# Side-chain changes in a nanobody against a fungal glutathione peroxidase

A surface that mixes exposed rings, positive charges and free backbone groups poses a chemical problem: a binder must cover the nonpolar parts without stranding polar groups away from water. This site on a fungal glutathione peroxidase, built from helices and loops, was such a surface.

Target sequence: MAAKQAAEKFISEHAIAIFSKSYCPYCARAKGVISSLKIDQSKVGVLELDENQDGSSIQGYLGEKTGQRTVPNIFISGKHLGGCDDLLKAQSSGELEKLVASL

Starting nanobody (VHH) sequence: DVQLVESGGGLVQPGGSLRLSCAASGRTFSIFAMGWFRQAPGKEREFIGAIIWSDGRTYYALSEKGRFTISRDNSKNTLYLQMNSLRPEDTAVYYCAAVDENGPYGEEFDYWGQGTLVTVSS

In silico complex, binder last:
Amino acid sequence: MAAKQAAEKFISEHAIAIFSKSYCPYCARAKGVISSLKIDQSKVGVLELDENQDGSSIQGYLGEKTGQRTVPNIFISGKHLGGCDDLLKAQSSGELEKLVASL
Amino acid sequence: DVQLVESGGGLVQPGGSLRLSCAASGRTFSIFAMGWFRQAPGKEREFIGAIIWSDGRTYYALSEKGRFTISRDNSKNTLYLQMNSLRPEDTAVYYCAAVDENGPYGEEFDYWGQGTLVTVSS
């Protein structure tokens, strides 16, 4: 399935993978938090589903994979973190810093 | 609820500039983000760019980067769109939109203005 392969490749190729929509304000908020991290930003990947021909199919696959159909949909080191709320919670608790400490 | 009123549209020559305004009123303290969209005749509405209200960070659709600038006056709850080097294909109705941080979950904008027409013609 092309959508599954594309999504899994993207997740595996980036230390932090963000599935996004270009217009989504919550996606912009999440990108801001990630860009503020003191990590090698070349390890961060952003895939804009609304600008990708397979975007809706990828979003559907991610829903099957994770139970989350919404964007932003964030993976760190291949593991599902969640959406914007999950990212902000991880940031405020210090868990985000721990998750990215080896990056 | 939030009310949005766009202004500043009109007729402009190719290569010209125009600044659109969007005044927000009502429960403006709950605005999470504001943005600009446009819709040309016979086309789908397209995203231009937006600003996150709490920190002022702007972001743009890739195709519009470089000619259009989004800014705000937080004291007046007003969003701006500065459009430069205008071309006939920029002719469209321009819409202001806003997201309420307490609104329904979703990826879409909650509030919309009525739009302001920009015509770029020689």

Residues were numbered sequentially along each chain, not by an antibody scheme. All structures were modeled and all outcomes predicted from them; nothing was measured. A script chose the changes, and each variant was built on and compared with the baseline, the best design so far. The starting nanobody could not be placed confidently on the target.

## E108->D + F109->Y

These two CDR3 changes were predicted to stabilize the complex, and the variant became the baseline. Y109 lay against target Y23 and P25 and hydrogen-bonded to the Y23 backbone, while D108 only grazed Y23. The added hydroxyl may have anchored the loop, although neither change was made alone.

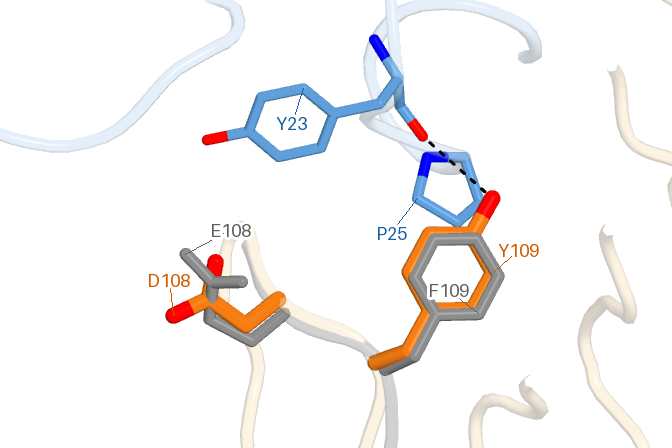
F109->Y and E108->D beside target Y23 and P25, with old side chains gray, new ones orange and target residues blue. Here and below, any dashes link polar atoms that lie close in one sampled model; the discussion ignores those that don't recur across predictions.

## A33->E + Y109->F

This pair was predicted to destabilize the complex greatly, and no reliable binding geometry remained. In the baseline, A33 of CDR1 touched target P25, and Y109 bonded to the target backbone. Placing a carboxylate against proline, removing the hydroxyl, or both could have been responsible.

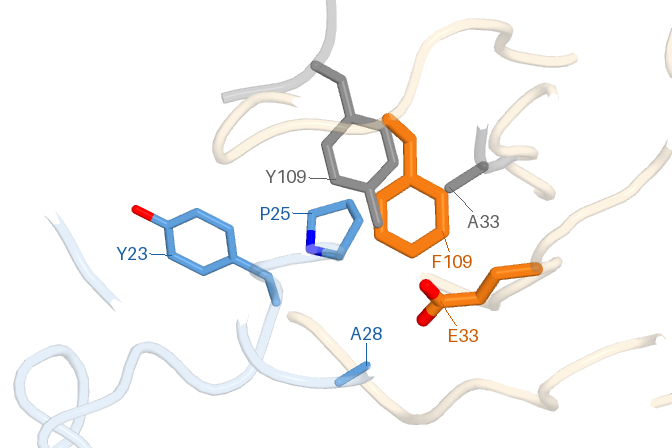
Y109->F and A33->E with target Y23, P25 and A28.

## R57->F + V99->F

A large stabilization was predicted, and both changes were kept. In CDR3, V99 had reached only target P25, whereas F99 also covered Y26, as suited a broad nonpolar ring. In CDR2, position 57 exchanged a hydrogen bond to the target A28 backbone for a faint contact.

Elsewhere, binder Y59 gained packing against target P25, and binder E107 bonded to the target V71 backbone. Binder I52 and Y109 lost their packing against P25, as did Y105 against target Y26. The gain could not be assigned to either change alone.

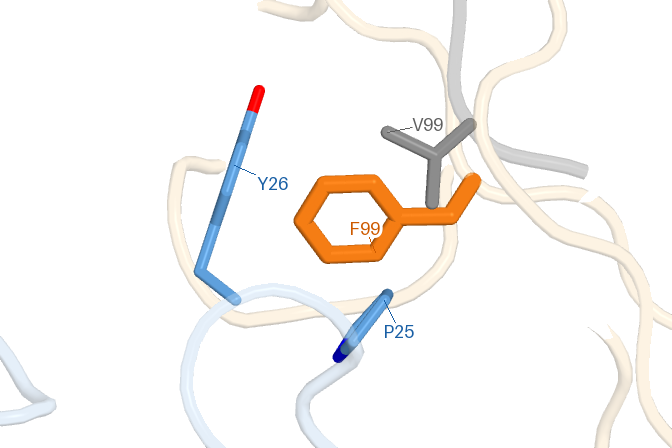
V99->F beside target P25 and Y26.

## D108->E

Restoring glutamate left predicted stability essentially unchanged, so D108 stayed. Aspartate had hydrogen-bonded to target Y23, while the longer glutamate found no lasting partner, suggesting that this bond contributed little.

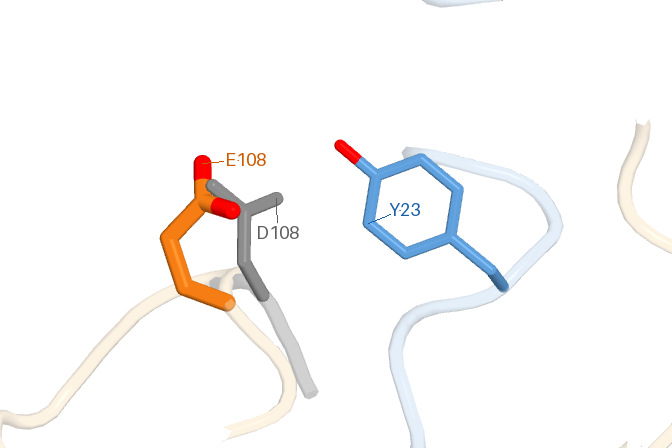
D108->E beside target Y23.

## I52->Q

Glutamine at this CDR2 position was predicted to destabilize the complex. I52 had brushed target P25 and R29; Q52 bonded to the P25 backbone. Binder Y109 regained contact with P25, but binder Y59 lost both its packing there and its bond to the target Y23 backbone, losses that perhaps outweighed the gains.

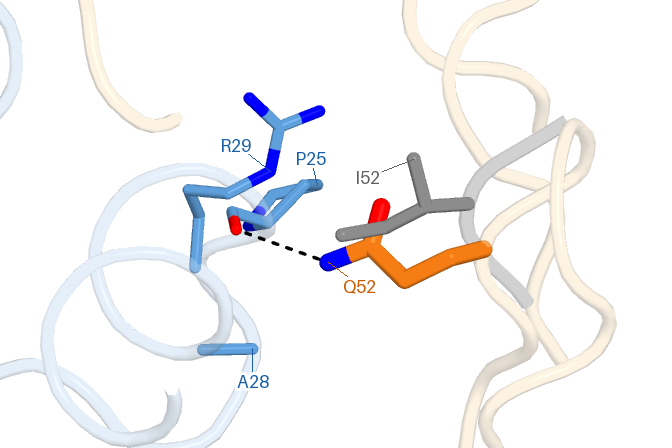
I52->Q with target P25, A28 and R29.

## I52->W + F99->M

Together these changes were predicted to destabilize the complex severely. W52 bonded to the target P25 backbone and lay against P25, Y26 and R29, while binder F57 gained packing against target A28 and R29. M99 retained P25 but lost Y26. The added contacts did not explain the result; loss of the ring at 99 or crowding at 52 might have.

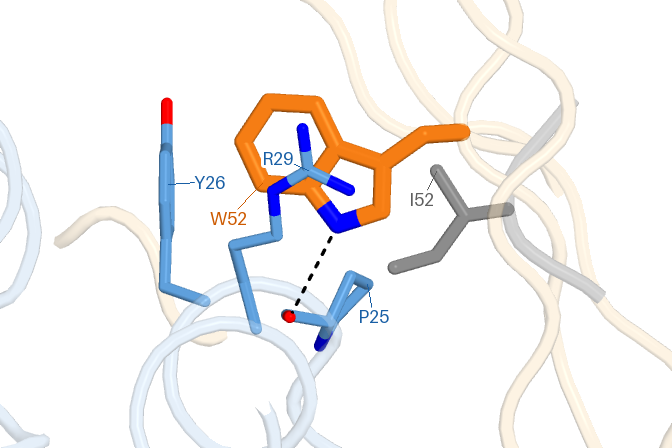
I52->W with target P25, Y26 and R29.

## F32->Y

Adding a hydroxyl to this CDR1 ring was predicted to stabilize the complex, giving a new baseline. Y32 covered target P25 and Y26 just as phenylalanine had, and binder F57 settled against target A28. The hydroxyl made no bond to the target, so the benefit may have been indirect.

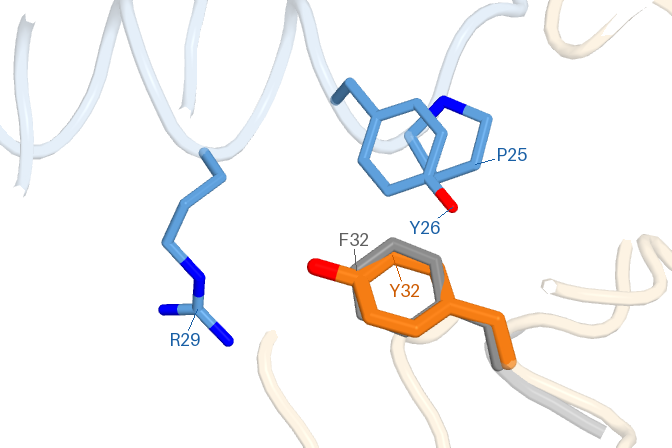
F32->Y with target P25, Y26 and R29.

## P104->A + D108->E

This variant was predicted to be about as stable as the baseline and was not adopted. Neither residue at CDR3 position 104 engaged the target consistently. E108 packed against and hydrogen-bonded to target Y23, which D108 now only grazed, without evident benefit.

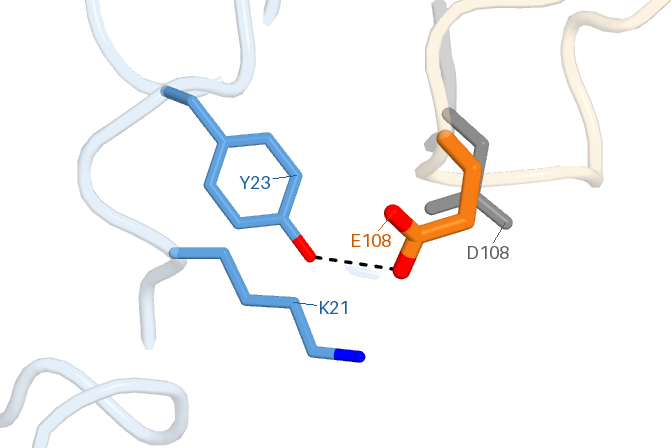
D108->E near target K21 and Y23.

## I52->Y

Destabilization was predicted for tyrosine here. I52 had rested against target P25 and R29; Y52 bonded to both backbones but packed only against P25. Binder Y32 gained a bond to R29, yet binder D55 lost its salt bridge to that arginine, and F57 and Y59 lost packing against target A28 and Y23, respectively. The larger residue apparently disturbed its neighbors.

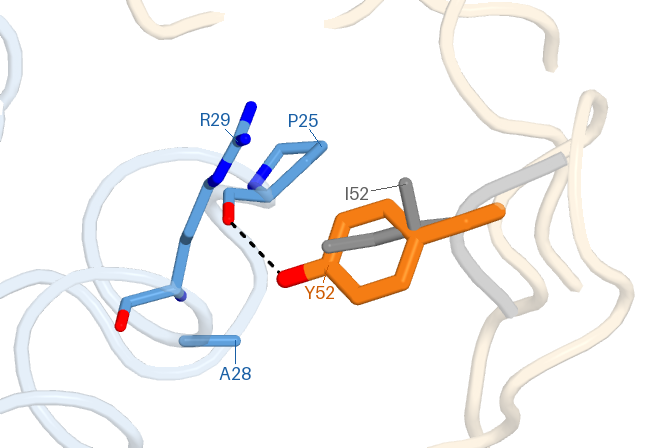
I52->Y with target P25, A28 and R29.

## F57->Y + Y59->M

These CDR2 changes were predicted to destabilize the complex strongly. Y57 kept target A28 and added packing and a backbone bond at R29. M59 retained target P25 and A28 but lost tyrosine's packing and backbone bond at Y23.

The nanobody also shifted: its A50 and I52 reached target P25 and Y26, respectively, while its Y32 and A33 left P25 and its F47 left target S22. Losing the hold on Y23 may have permitted this movement.

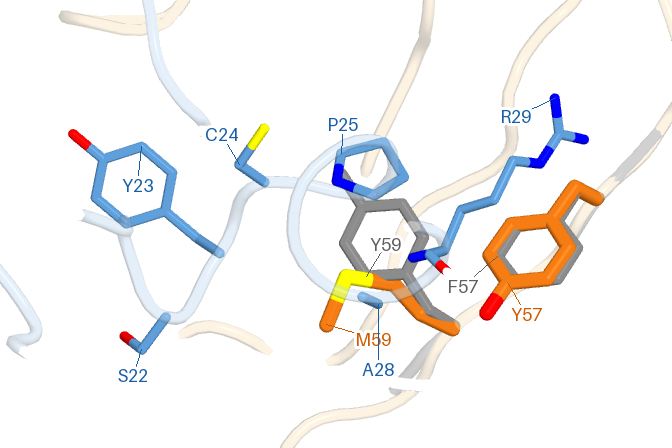
Y59->M and F57->Y near target Y23, P25, A28 and R29, with the old binder superposed on the new pose.

## Y32->W + F99->S

A large predicted destabilization followed, and the binder could no longer be positioned with confidence. Both original rings had covered target P25 and Y26. Enlarging one while reducing the other to a small polar group plausibly dismantled that shared surface.

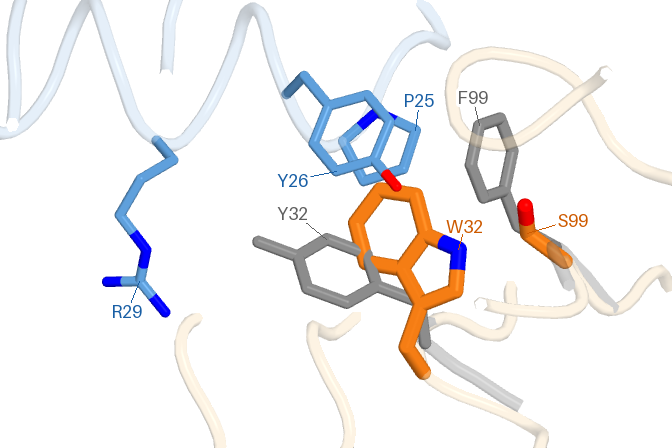
Y32->W and F99->S, superposed on the earlier pose, with target P25, Y26 and R29.

## P104->A

Alone, this change was predicted to be neutral, and proline was retained. Neither residue made a persistent target contact, and proline's backbone constraint seemed dispensable.

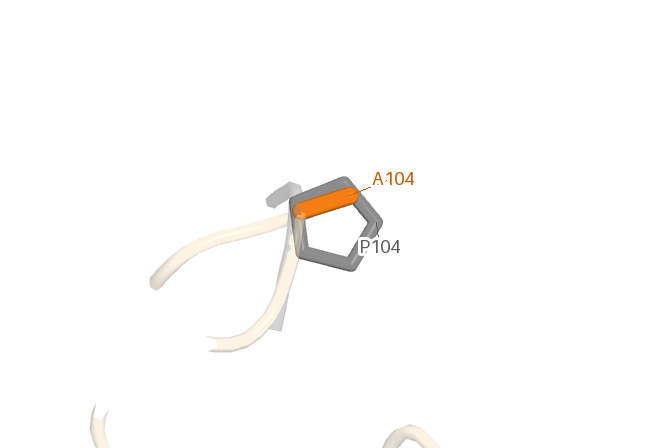
P104->A, with no target residue near enough to draw.

## Y32->L + D108->Y

The complex was predicted to be destabilized by this pair. L32 still met target P25 and Y26, and Y108 packed against target Y23 more fully than aspartate had. However, binder I52 packing and the D55 salt bridge were lost at target R29, and binder F57 left target A28, possibly accounting for the cost.

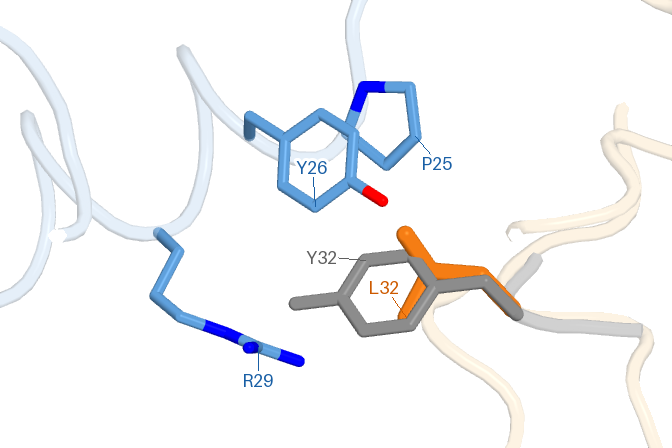
Y32->L with target P25, Y26 and R29.

## A33->G + D108->E

No appreciable change in stability was predicted, and the baseline stood. Glycine gave up alanine's contact with target P25, while E108 again packed against and bonded to target Y23. Since glutamate had been neutral before, the alanine methyl probably mattered little.

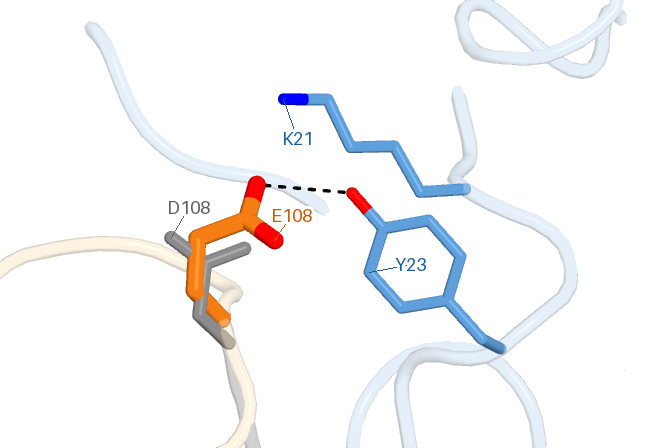
D108->E beside target K21 and Y23.

## Y32->R + G106->R

Introducing two arginines was predicted to destabilize the complex. R32 preserved contact with target P25 and Y26, and R106 in CDR3 lay against Y26, which glycine had only skimmed. Binder I52 lost its packing against target R29. Added positive charge may have suited this already basic site poorly.

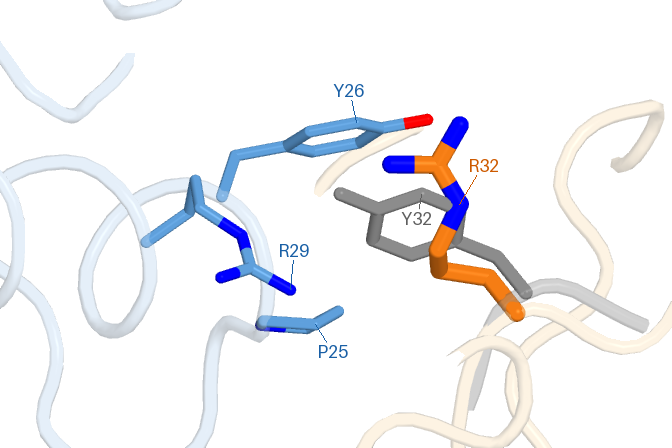
Y32->R with target P25, Y26 and R29.

## Y32->T

Threonine was predicted to destabilize the complex. Its short, branched side chain scarcely reached target P25 and Y26, and binder F57 lost its packing against target A28. The breadth of the tyrosine ring therefore appeared useful.

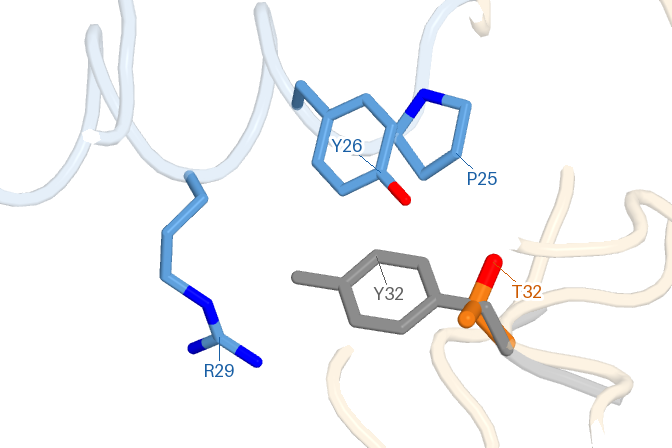
Y32->T with target P25, Y26 and R29.

## Y59->V

The prediction for this change was a destabilized complex. Valine kept only target A28, giving up packing against Y23 and P25 and the Y23 backbone bond. This single change supported a role for binder Y59, without separating its ring from its hydroxyl.

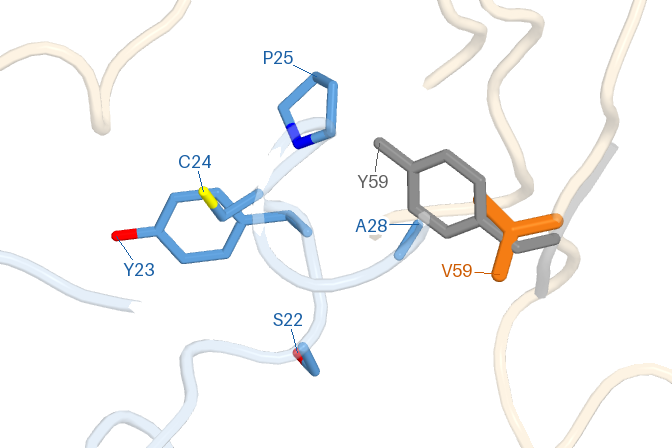
Y59->V with target S22, Y23, C24, P25 and A28.

## Y32->K + F99->W

This combination was predicted to destabilize the complex sharply. K32 merely brushed target Y26, and W99 met C24 instead of P25 and Y26. Binder Y59 moved its backbone bond from target Y23 to S22, and binder F57 gained target R29. Uncovering P25 and Y26 was a likely cause.

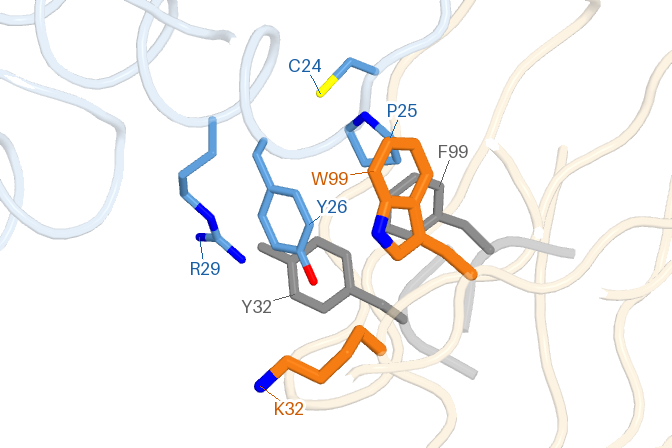
F99->W and Y32->K with target C24, P25, Y26 and R29.

## D55->W + E107->S

Replacing these two acids was predicted to destabilize the complex. In CDR2, W55 substituted packing for the salt bridge to target R29. In CDR3, E107 had paired with target K21, hydrogen-bonded to Q59 and the V71 backbone, and packed against V71; serine touched only target C24. Binder F57 also left target A28. Lost charge pairing probably contributed, although the two changes were not separated.

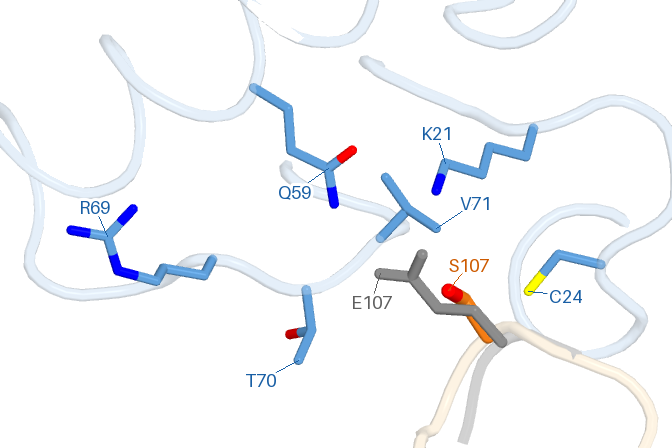
E107->S with target K21, C24, Q59, R69, T70 and V71.

## The resulting design

The best design carried F32->Y + R57->F + V99->F + E108->D + F109->Y. Its complex was predicted to be far more stable than that of the starting nanobody, with moderate confidence in the modeled interface.

Final sequence: DVQLVESGGGLVQPGGSLRLSCAASGRTFSIYAMGWFRQAPGKEREFIGAIIWSDGFTYYALSEKGRFTISRDNSKNTLYLQMNSLRPEDTAVYYCAAFDENGPYGEDYDYWGQGTLVTVSS

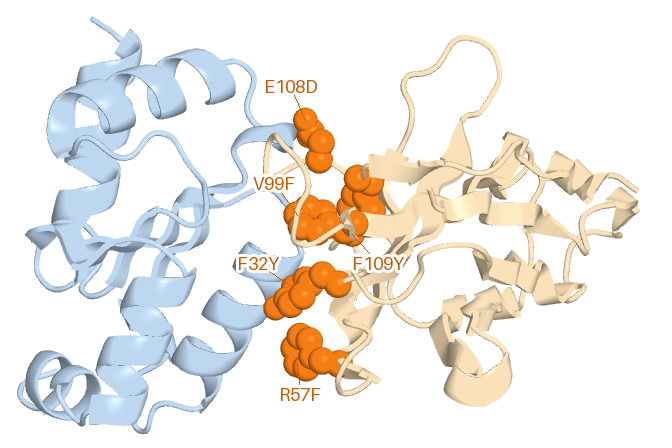
The final complex, with the target pale blue, the binder pale orange and side chains differing from the start as orange spheres.

The predictions favored aromatic cover for the target's exposed rings: binder Y32 and F99 over P25 and Y26, and binder Y59 and Y109 against Y23, each of the latter also bonding to its backbone. Framework F37 and F47 added packing against target Y23, and F57 met target A28. Acids complemented the basic residues, with binder D55 facing target R29 and binder E107 facing target K21.

Within the binder, the models preferred isoleucine at 52 to glutamine or tyrosine, and tolerated alanine or glycine at 33, proline or alanine at 104, and either acid at 108. They disfavored variants that replaced the selected rings at 32, 59 or 99, put charge at 32 or 33, or removed both salt-bridging acids, though several of these changes were made only in pairs. New hydrogen bonds brought no predicted gain when they came at the expense of established packing.